Client: A tryptophan sits in a loop of my target, a methylated-DNA--[protein]-cysteine S-methyltransferase from Bacillota, and my nanobody lies against it.

The target is: MSRRPFTPERLNARYVFTPWGWGWLLASPRGLWAFSWPWGSREEAAAGLERALKNGPCSPGFEKNRILEQAAEALLAFFQGFPQQLEEVPLEAGRFTPWQRRVYGVVRAIPPGETRSYGRVAEECGKPGGARAVGQALAANPLPLFIPCHRVVYGDGRLGGYGCGGPGLKECLLSLERRERG

The starting nanobody is: QVQLVESGGGLVQAGGSLRLSCAVSGRLSSSYAMGWFRQAPGKEREFVATISSSDDGTLYADSVKGRFTISRDTAKNMVFLQMNSLKIEDTALYYCAVFDFIPGGSGSPPRLKIYWGQGTQVTVSS

In silico complex, binder last:
């Protein structure tokens, strides 16, 4: 079964303005559901959200939500040198396959300023030789930064792709995190 | 090619004010944001303030909130930082930044390209 249906009771949405652009966040009652970033304007983020909801769960509410506020605060703290708050935001793991849960758990444990190869992540997930399967799980990551897929690179140090914002953003994120080491 | 030129830095006594300006030239996509970062000697470059391309959102680091104001002149492609109630801790090289959001495929966020200026020195003395 390649995809399992999951219908949360409801979703709440929030826009967030970060130093590197706008984003939209979705959360269920249990945790963060999705994050899309960066967008150049609130209007563009809103159009992206509308497009993402076309084939997804029902329309979200925009009421104040504790998880969304925590997520927005963690994003802003990241740019102020406090990247660890991103790791504390609860995620809606019910939307993940068992393989995705393993990969995202391993990746979420990579400290800021460090990287891991796709092959090493596969080994830590119990699937030696599974680098391609790791890559597929990371390409499907609905929660960039909260699941720090930008920290996964090729064994020779080449960055590879980055679905959100492109490879230039991946390079900039790694550069920012290197400054936070220490 | 995009070029950023900062001005308005200098020496000022604590409690004083300065206004930084940044002129942006070159081709940008239809959507971009502008901001200010700073770097003190021996420290990391840190976020100061950002303003969205539509002026819908401003964002400030906690250390400057209430004292600094970011603004822009869209017609002249300029961004400004009004710095009031300056403290010795505000001493730093201040960089202008432009975040260019290059359209990607449908439904995907744009690609981000960041341009930096050369910086303008702000020195706050007691």
């Amino acid at each position: 079964m390649s995809r399992r249906p999951f219908t949360p009771e409801r979703l709440n949405a929030r826009y967030v303005f970060t130093p590197w652009g706008w984003g939209w966040l979705l959360a269920s009652p249990r945790g963060l559901w999705a994050f899309s970033w960066p967008w150049g304007s609130r209007e563009e983020a809103a159009a992206g959200l509308e497009r993402a909801l076309k084939n997804g769960p029902c329309s979200p509410g925009f009421e104040k939500n504790r998880i969304l506020e925590q997520a927005a605060e963690a994003l802003l703290a990241f740019f102020q040198g406090f990247p660890q708050q991103l790791e504390e935001v609860p995620l809606e793991a019910g939307r993940f396959t068992p393989w995705q849960r393993r990969v995202y758990g391993v990746v979420r444990a990579i400290p800021p300023g460090e990287t891991r190869s796709y092959g090493r992540v596969a080994e830590e997930c119990g699937k030696p030789g599974g680098a391609r399967a790791v890559g597929q799980a990371l390409a499907a990551n609905p929660l960039p930064l909260f699941i720090p897929c930008h920290r996964v690179v090729y064994g020779d140090g080449r960055l590879g792709g980055y679905g959100c914002g492109g490879p230039g953003l991946k390079e900039c994120l790694l550069s920012l995190e290197r400054r936070e080491r220490g | 090619q995009v070029q950023l030129v900062e001005s308005g830095g200098g020496l000022v006594q604590a409690g004083g004010s300065l206004r930084l300006s940044c002129a942006v030239s070159g081709r940008l996509s239809s959507s971009y944001a502008m901001g200010w970062f700073r770097q003190a000697p021996g420290k990391e470059r840190e976020f100061v303030a950002t303003i969205s391309s539509s002026d819908d959102g401003t964002l400030y680091a906690d250390s400057v909130k209430g004292r600094f104001t970011i603004s822009r002149d869209t017609a002249k492609n300029m961004v400004f930082l009004q710095m009031n109630s300056l403290k010795i801790e505000d001493t730093a090289l201040y960089y202008c930044a432009v975040f260019d959001f290059i359209p990607g495929g449908s439904g995907s966020p744009p690609r981000l390209k960041i341009y930096w200026g050369q910086g303008t020195q702000v020195t706050v003395s007691s």

Consultant: That is the target's Trp20, numbering each chain sequentially, without an antibody scheme. All structures and binding outcomes here are computed predictions, not measurements.

Client: What does the nanobody mutation S106T do?

Consultant: Ser106, in CDR3, grazes the target's Arg51. The candidate ranks about level with the start, which remains the current lead. Threonine finds no lasting contact, so this position probably contributes little.

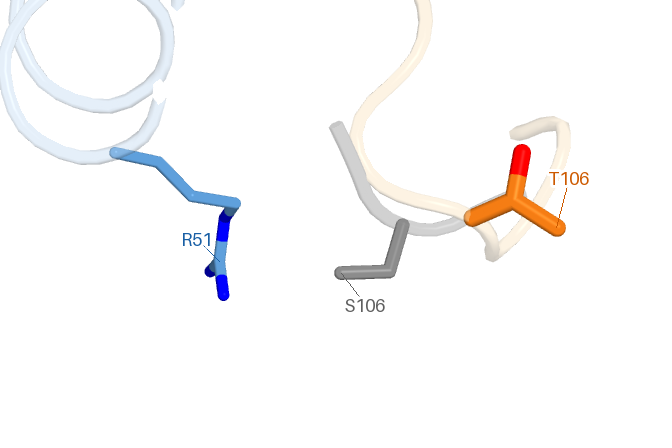
S106T near the target's Arg51, with the old side chain gray, the new one orange and target residues blue. In every panel, a dashed line is a polar contact in that particular model; a bond that most other predictions lack is treated as absent in the text.

Client: And S31T with F101L?

Consultant: Ser31, in CDR1, hydrogen-bonds to the target's Glu44 and Gly40 backbone, while Phe101, in CDR3, covers its Trp20, Gly21, Pro38, Trp39 and Gly40. Predicted affinity is far lower, and no reliable pose emerges. Leucine may be too small for that patch, though threonine could share the blame.

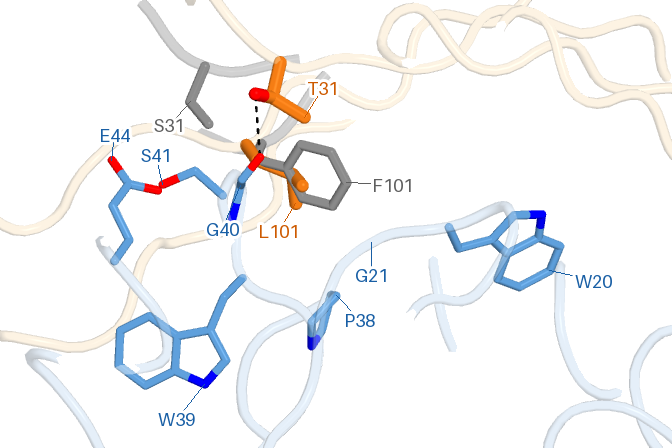
S31T and F101L beside the target's Trp20, Trp39 and Glu44.

Client: S53Q and D56Y, in CDR2?

Consultant: Neither original residue holds a steady contact. The pair nevertheless ranks lower, with an uncertain pose that the contacts cannot explain.

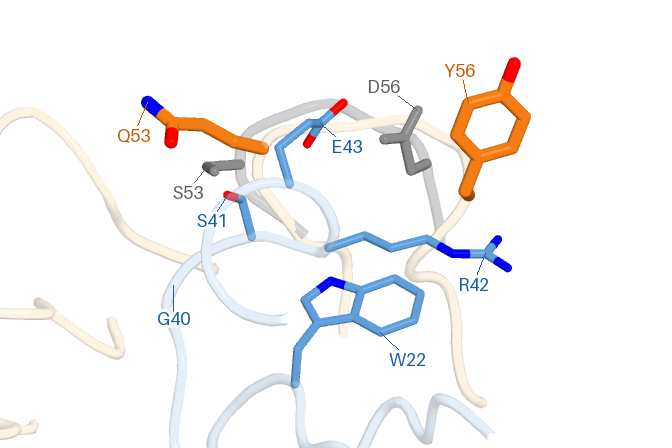
S53Q and D56Y, overlaid on the earlier pose, near the target's Trp22 and Arg42.

Client: What about D56K alone?

Consultant: This reverses the charge of that same unengaged aspartate. The predicted effect is strongly negative, leaving no dependable pose. Both D56Y and D56K remove an acid, which may support the loop or complement the target's nearby Arg42.

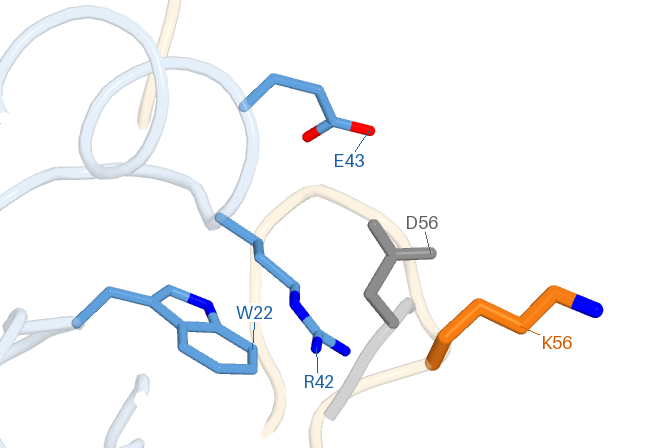
D56K, overlaid on the earlier pose, near the target's Arg42 and Glu43.

Client: Y32L with S52V?

Consultant: Tyr32, in CDR1, has no stable partner, and Ser52, in CDR2, rests against the target's Phe17. This candidate is predicted to bind much worse and cannot be placed confidently. Either mutation might disturb its loop.

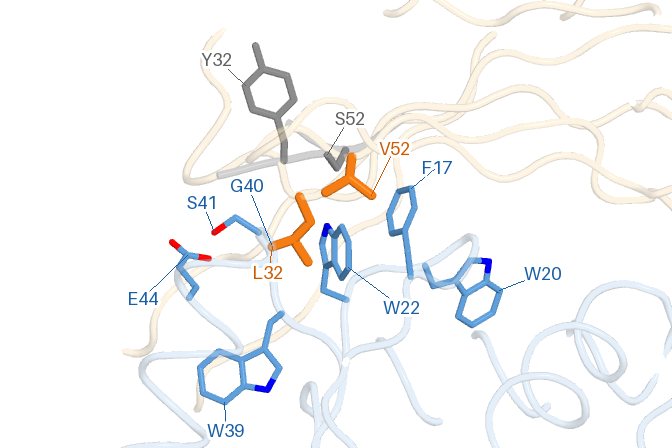
Y32L and S52V, overlaid on the earlier pose, near the target's Phe17 and Trp20.

Client: Suppose the mutation is just Y32F?

Consultant: That removes only the tyrosine's hydroxyl. Predicted affinity is essentially unchanged. Phenylalanine also stays off the target, so the hydroxyl seems dispensable.

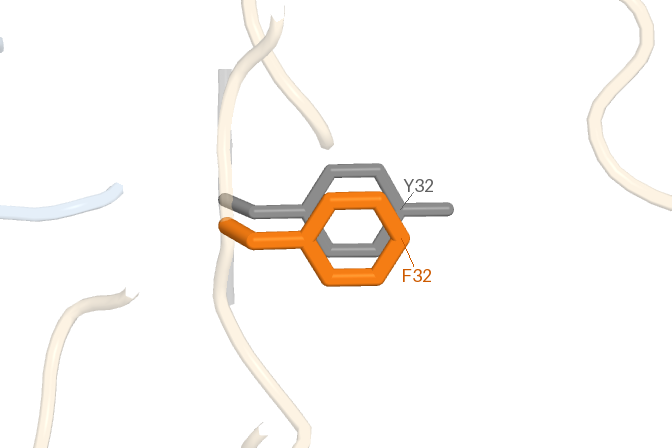
Y32F, with no target residue close enough to draw.

Client: P110S?

Consultant: Pro110, in CDR3, leans on the target's Pro38 and Trp39. The candidate ranks higher and becomes the current lead. Ser110 makes a backbone-to-backbone hydrogen bond with Pro38. Proline has no amide hydrogen to donate, so supplying one plausibly outweighs the lost packing.

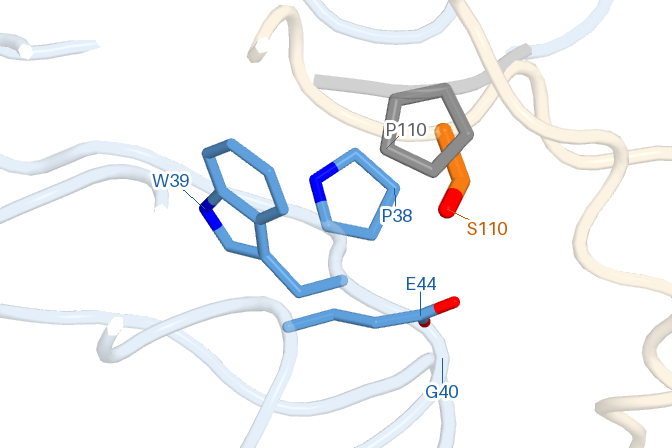
P110S beside the target's Pro38 and Trp39.

Client: L59Y, F99M and L112V together?

Consultant: Leu59, in CDR2, touches the target's Phe17, Thr18, Pro19 and Leu76, while Phe99 and Leu112, in CDR3, meet its Trp20. The predicted effect is negative. Tyr59 hydrogen-bonds to the target's Gln80 but leaves Phe17 and Thr18. Met99 stays on Trp20, whereas Val112 loses it. Thinner hydrophobic cover may be the cost.

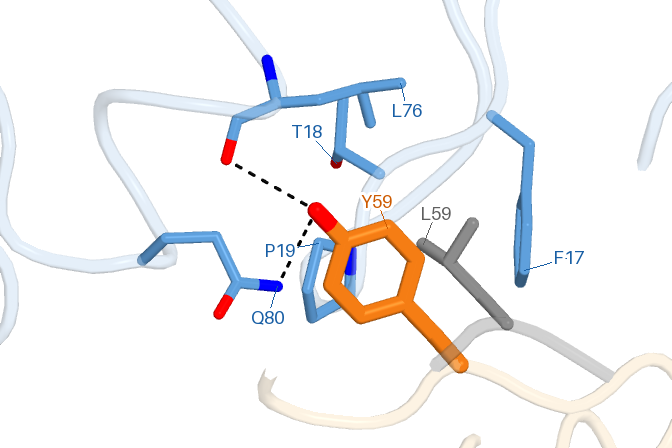
L59Y near the target's Phe17, Pro19 and Gln80.

Client: G104R with S108G, both in CDR3?

Consultant: Gly104 has no regular contact, and Ser108 brushes the target's Trp39. The pair is predicted to bind better, so both pass into the current lead. Arg104 hydrogen-bonds to the backbone of the target's Gly163, while Gly108 still only brushes Trp39. Arginine's reach may help, but so may glycine's flexibility.

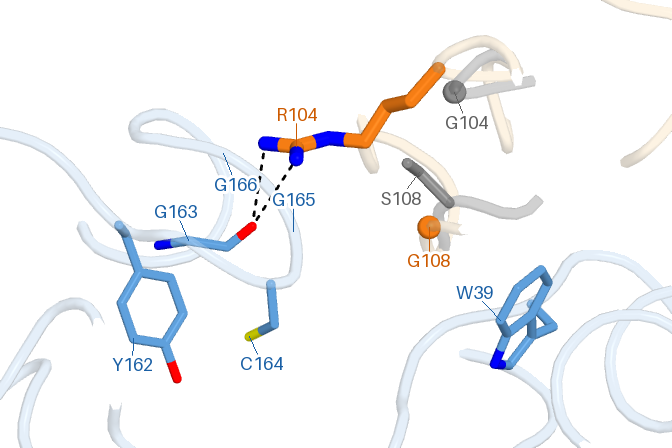
G104R and S108G near the target's Trp39 and Gly163.

Client: L59R by itself?

Consultant: Leucine is on the target's largely nonpolar patch around Phe17, Pro19 and Leu76. With arginine, predicted affinity is far lower. It gains a hydrogen bond to the Phe17 backbone, but the nanobody's Leu112 and Ile114 come off the target's Trp20. The patch apparently prefers a compact hydrophobic partner.

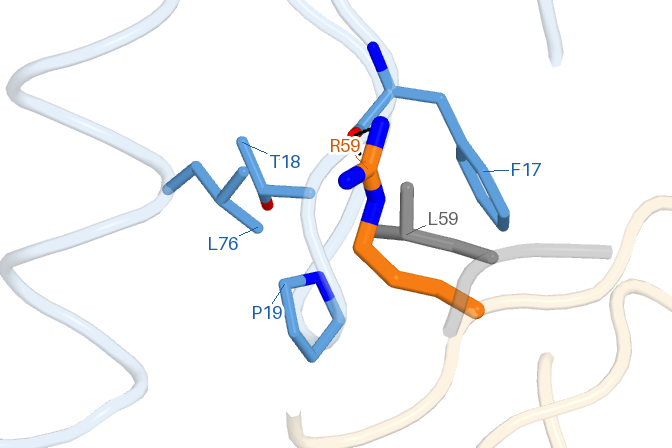
L59R beside the target's Phe17, Pro19 and Leu76.

Client: S52I with L112V?

Consultant: Ser52 meets the target's Phe17. Leu112 contacts its Trp20 and Pro38 and shares a backbone hydrogen bond with its Gly165. This combination ranks lower. Ile52 keeps Phe17 and Val112 keeps the bond, but valine reaches neither Trp20 nor Pro38, and the nanobody's Phe101 loses Pro38 and Trp39. Valine may be too short, though neither mutation is isolated.

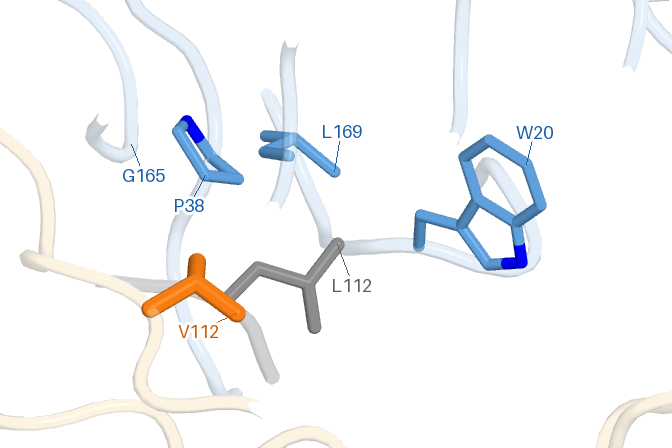
L112V near the target's Trp20, Pro38 and Gly165.

Client: D55S, G108L and P109S?

Consultant: Asp55, in CDR2, skims the target's Trp22, and Gly108 its Trp39. Pro109, in CDR3, nestles against the target's Trp37, Pro38, Trp39 and Cys164. Together the mutations have a negative predicted effect. Ser55 loses its touch, Leu108 adds nothing, and Ser109 gains a hydrogen bond to the Trp37 backbone but drops Cys164. Proline's rigid ring may suit this aromatic surface better.

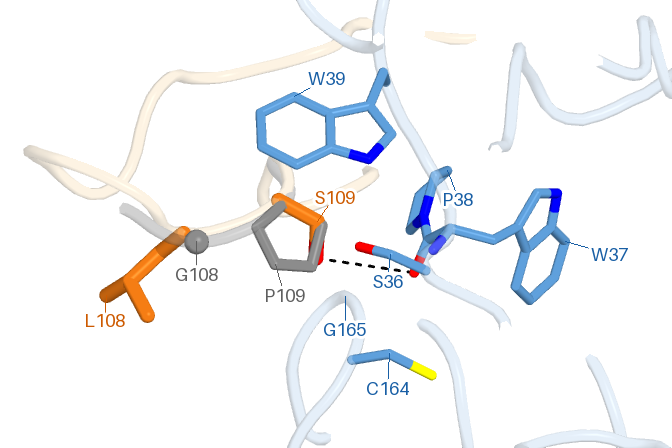
G108L and P109S beside the target's Trp37, Trp39 and Cys164.

Client: F99L with F101K?

Consultant: Both phenylalanines lie against the target's Trp20, with Phe101 extending across to its Gly40. The candidate ranks far lower, without a trustworthy pose. Removing two rings and adding a charge probably undermines the hydrophobic center of the interface.

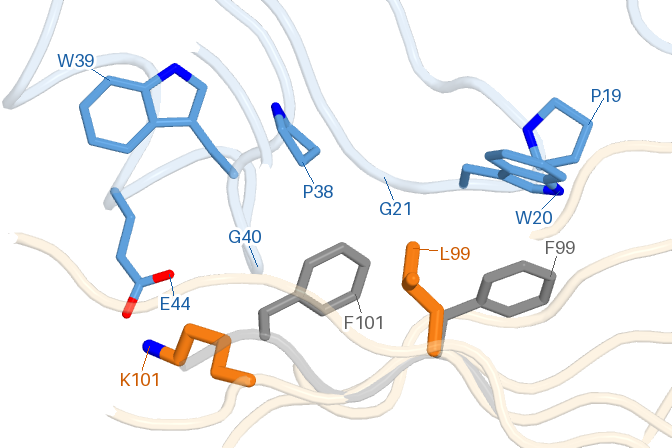
F99L and F101K, overlaid on the earlier pose, near the target's Trp20 and Trp39.

Client: S31N, T58D and F101L?

Consultant: Ser31 contacts the target's Gly40 and Glu44, Thr58 in CDR2 grazes its Phe17, and Phe101 spans the patch from its Trp20 to Trp39. This one is predicted to bind worse. Asn31 and Asp58 preserve the old contacts, but Leu101 retains only Pro38 and Gly40. Losing both tryptophans is a likely, though unproven, cause.

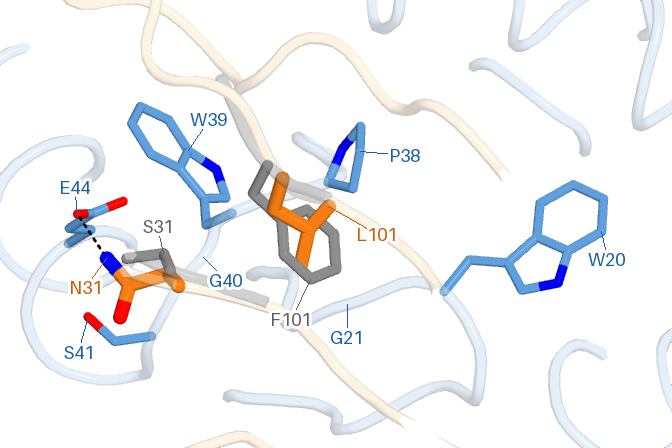
S31N and F101L near the target's Trp20, Trp39 and Gly40.

Client: G108A?

Consultant: Gly108 sits at the fringe of the target's Trp39. The predicted effect is neutral, and the current lead stands. Alanine makes the same faint contact, so a methyl group seems tolerated.

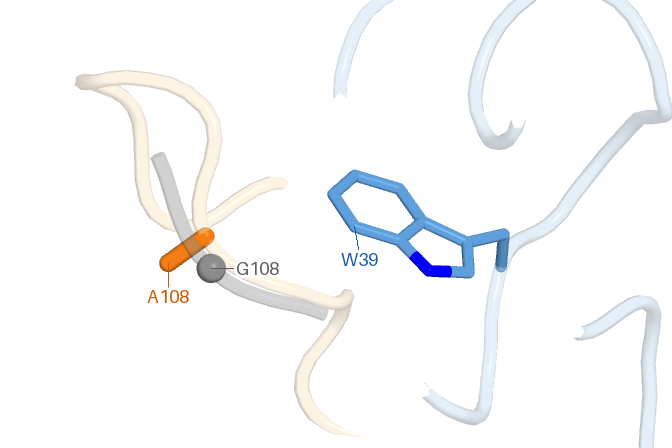
G108A beside the target's Trp39.

Client: T58S, P109K and I114L?

Consultant: Thr58 scarcely reaches the target's Phe17, Pro109 lies along its Trp37 to Trp39, and Ile114, in CDR3, touches its Trp20 and Cys172. Predicted affinity is much lower, and the pose is unresolved. A flexible, charged lysine replacing proline is one suspect among the three.

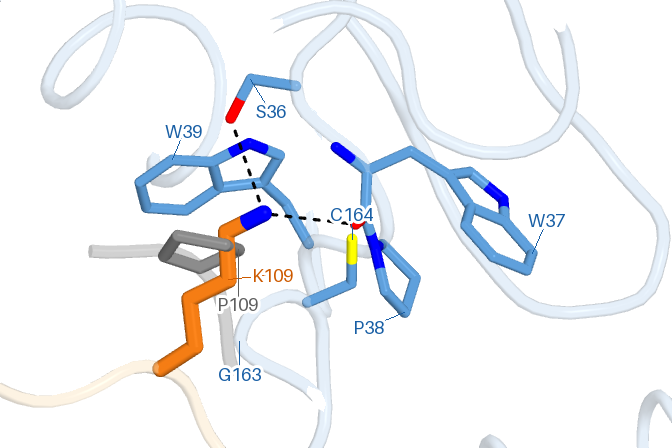
P109K, overlaid on the earlier pose, near the target's Trp37 and Trp39.

Client: L59G with F101W?

Consultant: Leu59 covers the target's Pro19 patch, and Phe101 its Pro38 patch. The pair is predicted to bind far worse, with no convincing pose. Glycine probably leaves a gap, and tryptophan may crowd its site.

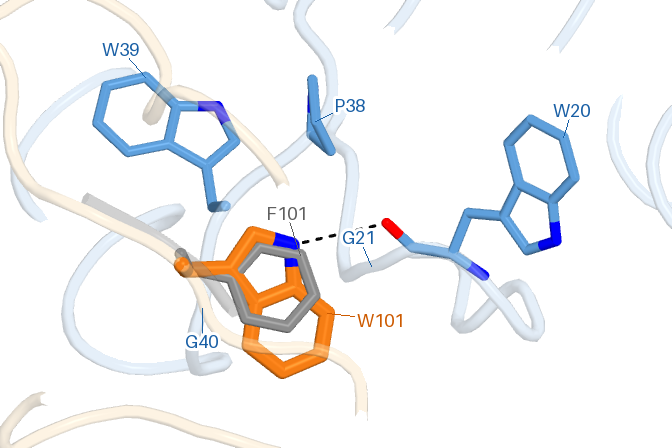
F101W, overlaid on the earlier pose, near the target's Trp20, Pro38 and Trp39.

Client: A33I, G57A and D100R?

Consultant: Ala33 in CDR1 and Asp100 in CDR3 lack steady contacts, while Gly57 in CDR2 just reaches the target's Phe17. The predicted effect is positive, and the current lead takes all three mutations. Ile33 settles on the target's Trp20 and Ala57 on Phe17, while Arg100 has no steady partner. The pose shifts: the nanobody's Phe47 and Thr50 leave the target's Pro19, and its framework Phe37 gains the target's Cys172 and Ser175. Added hydrophobic packing may explain the gain, but no single mutation can claim it.

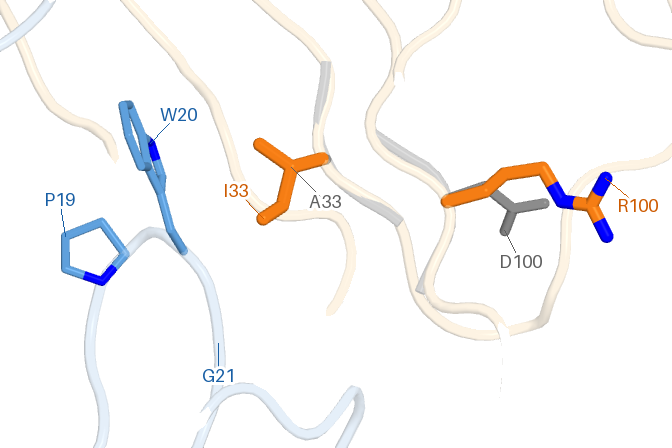
A33I and D100R near the target's Pro19 and Trp20, with the old binder overlaid on the new pose.

Client: Which design is best overall?

Consultant: That one, carrying A33I, G57A, D100R, G104R, S108G and P110S. It ranks far higher than the start, with a confidently predicted interface.

Its sequence is: QVQLVESGGGLVQAGGSLRLSCAVSGRLSSSYIMGWFRQAPGKEREFVATISSSDDATLYADSVKGRFTISRDTAKNMVFLQMNSLKIEDTALYYCAVFRFIPRGSGGPSRLKIYWGQGTQVTVSS

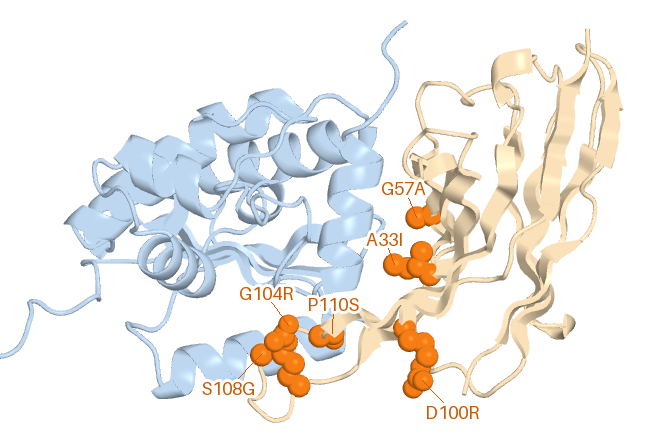
The final complex, with the target pale blue, the binder pale orange and side chains differing from the start as orange spheres.

Client: So what does this target want from a binder?

Consultant: The predictions favor hydrophobic cover for its Trp20, supplied here by the nanobody's Ile33, Phe47, Leu59 and Phe99. Along the target's Trp37 to Gly40, they favor a phenylalanine at binder position 101 and a proline at 109. Backbone hydrogen bonds fasten CDR3, from Ser110 to the target's Pro38 and from Leu112 to its Gly165, while Arg104 reaches its Gly163.

The framework contributes too. The nanobody's Phe37 and Trp116 join Ile114 around the target's Cys172, and its Glu44 and Arg45 form salt bridges with the target's Arg178 and Glu171, respectively.

The predictions argue against a positive charge at binder position 56 or 59 and, less directly, against replacing Phe101 or Pro109, shortening Leu112 or branching Ser52. Above all, they discourage trading hydrophobic packing around the target's Trp20 for a hydrogen bond elsewhere.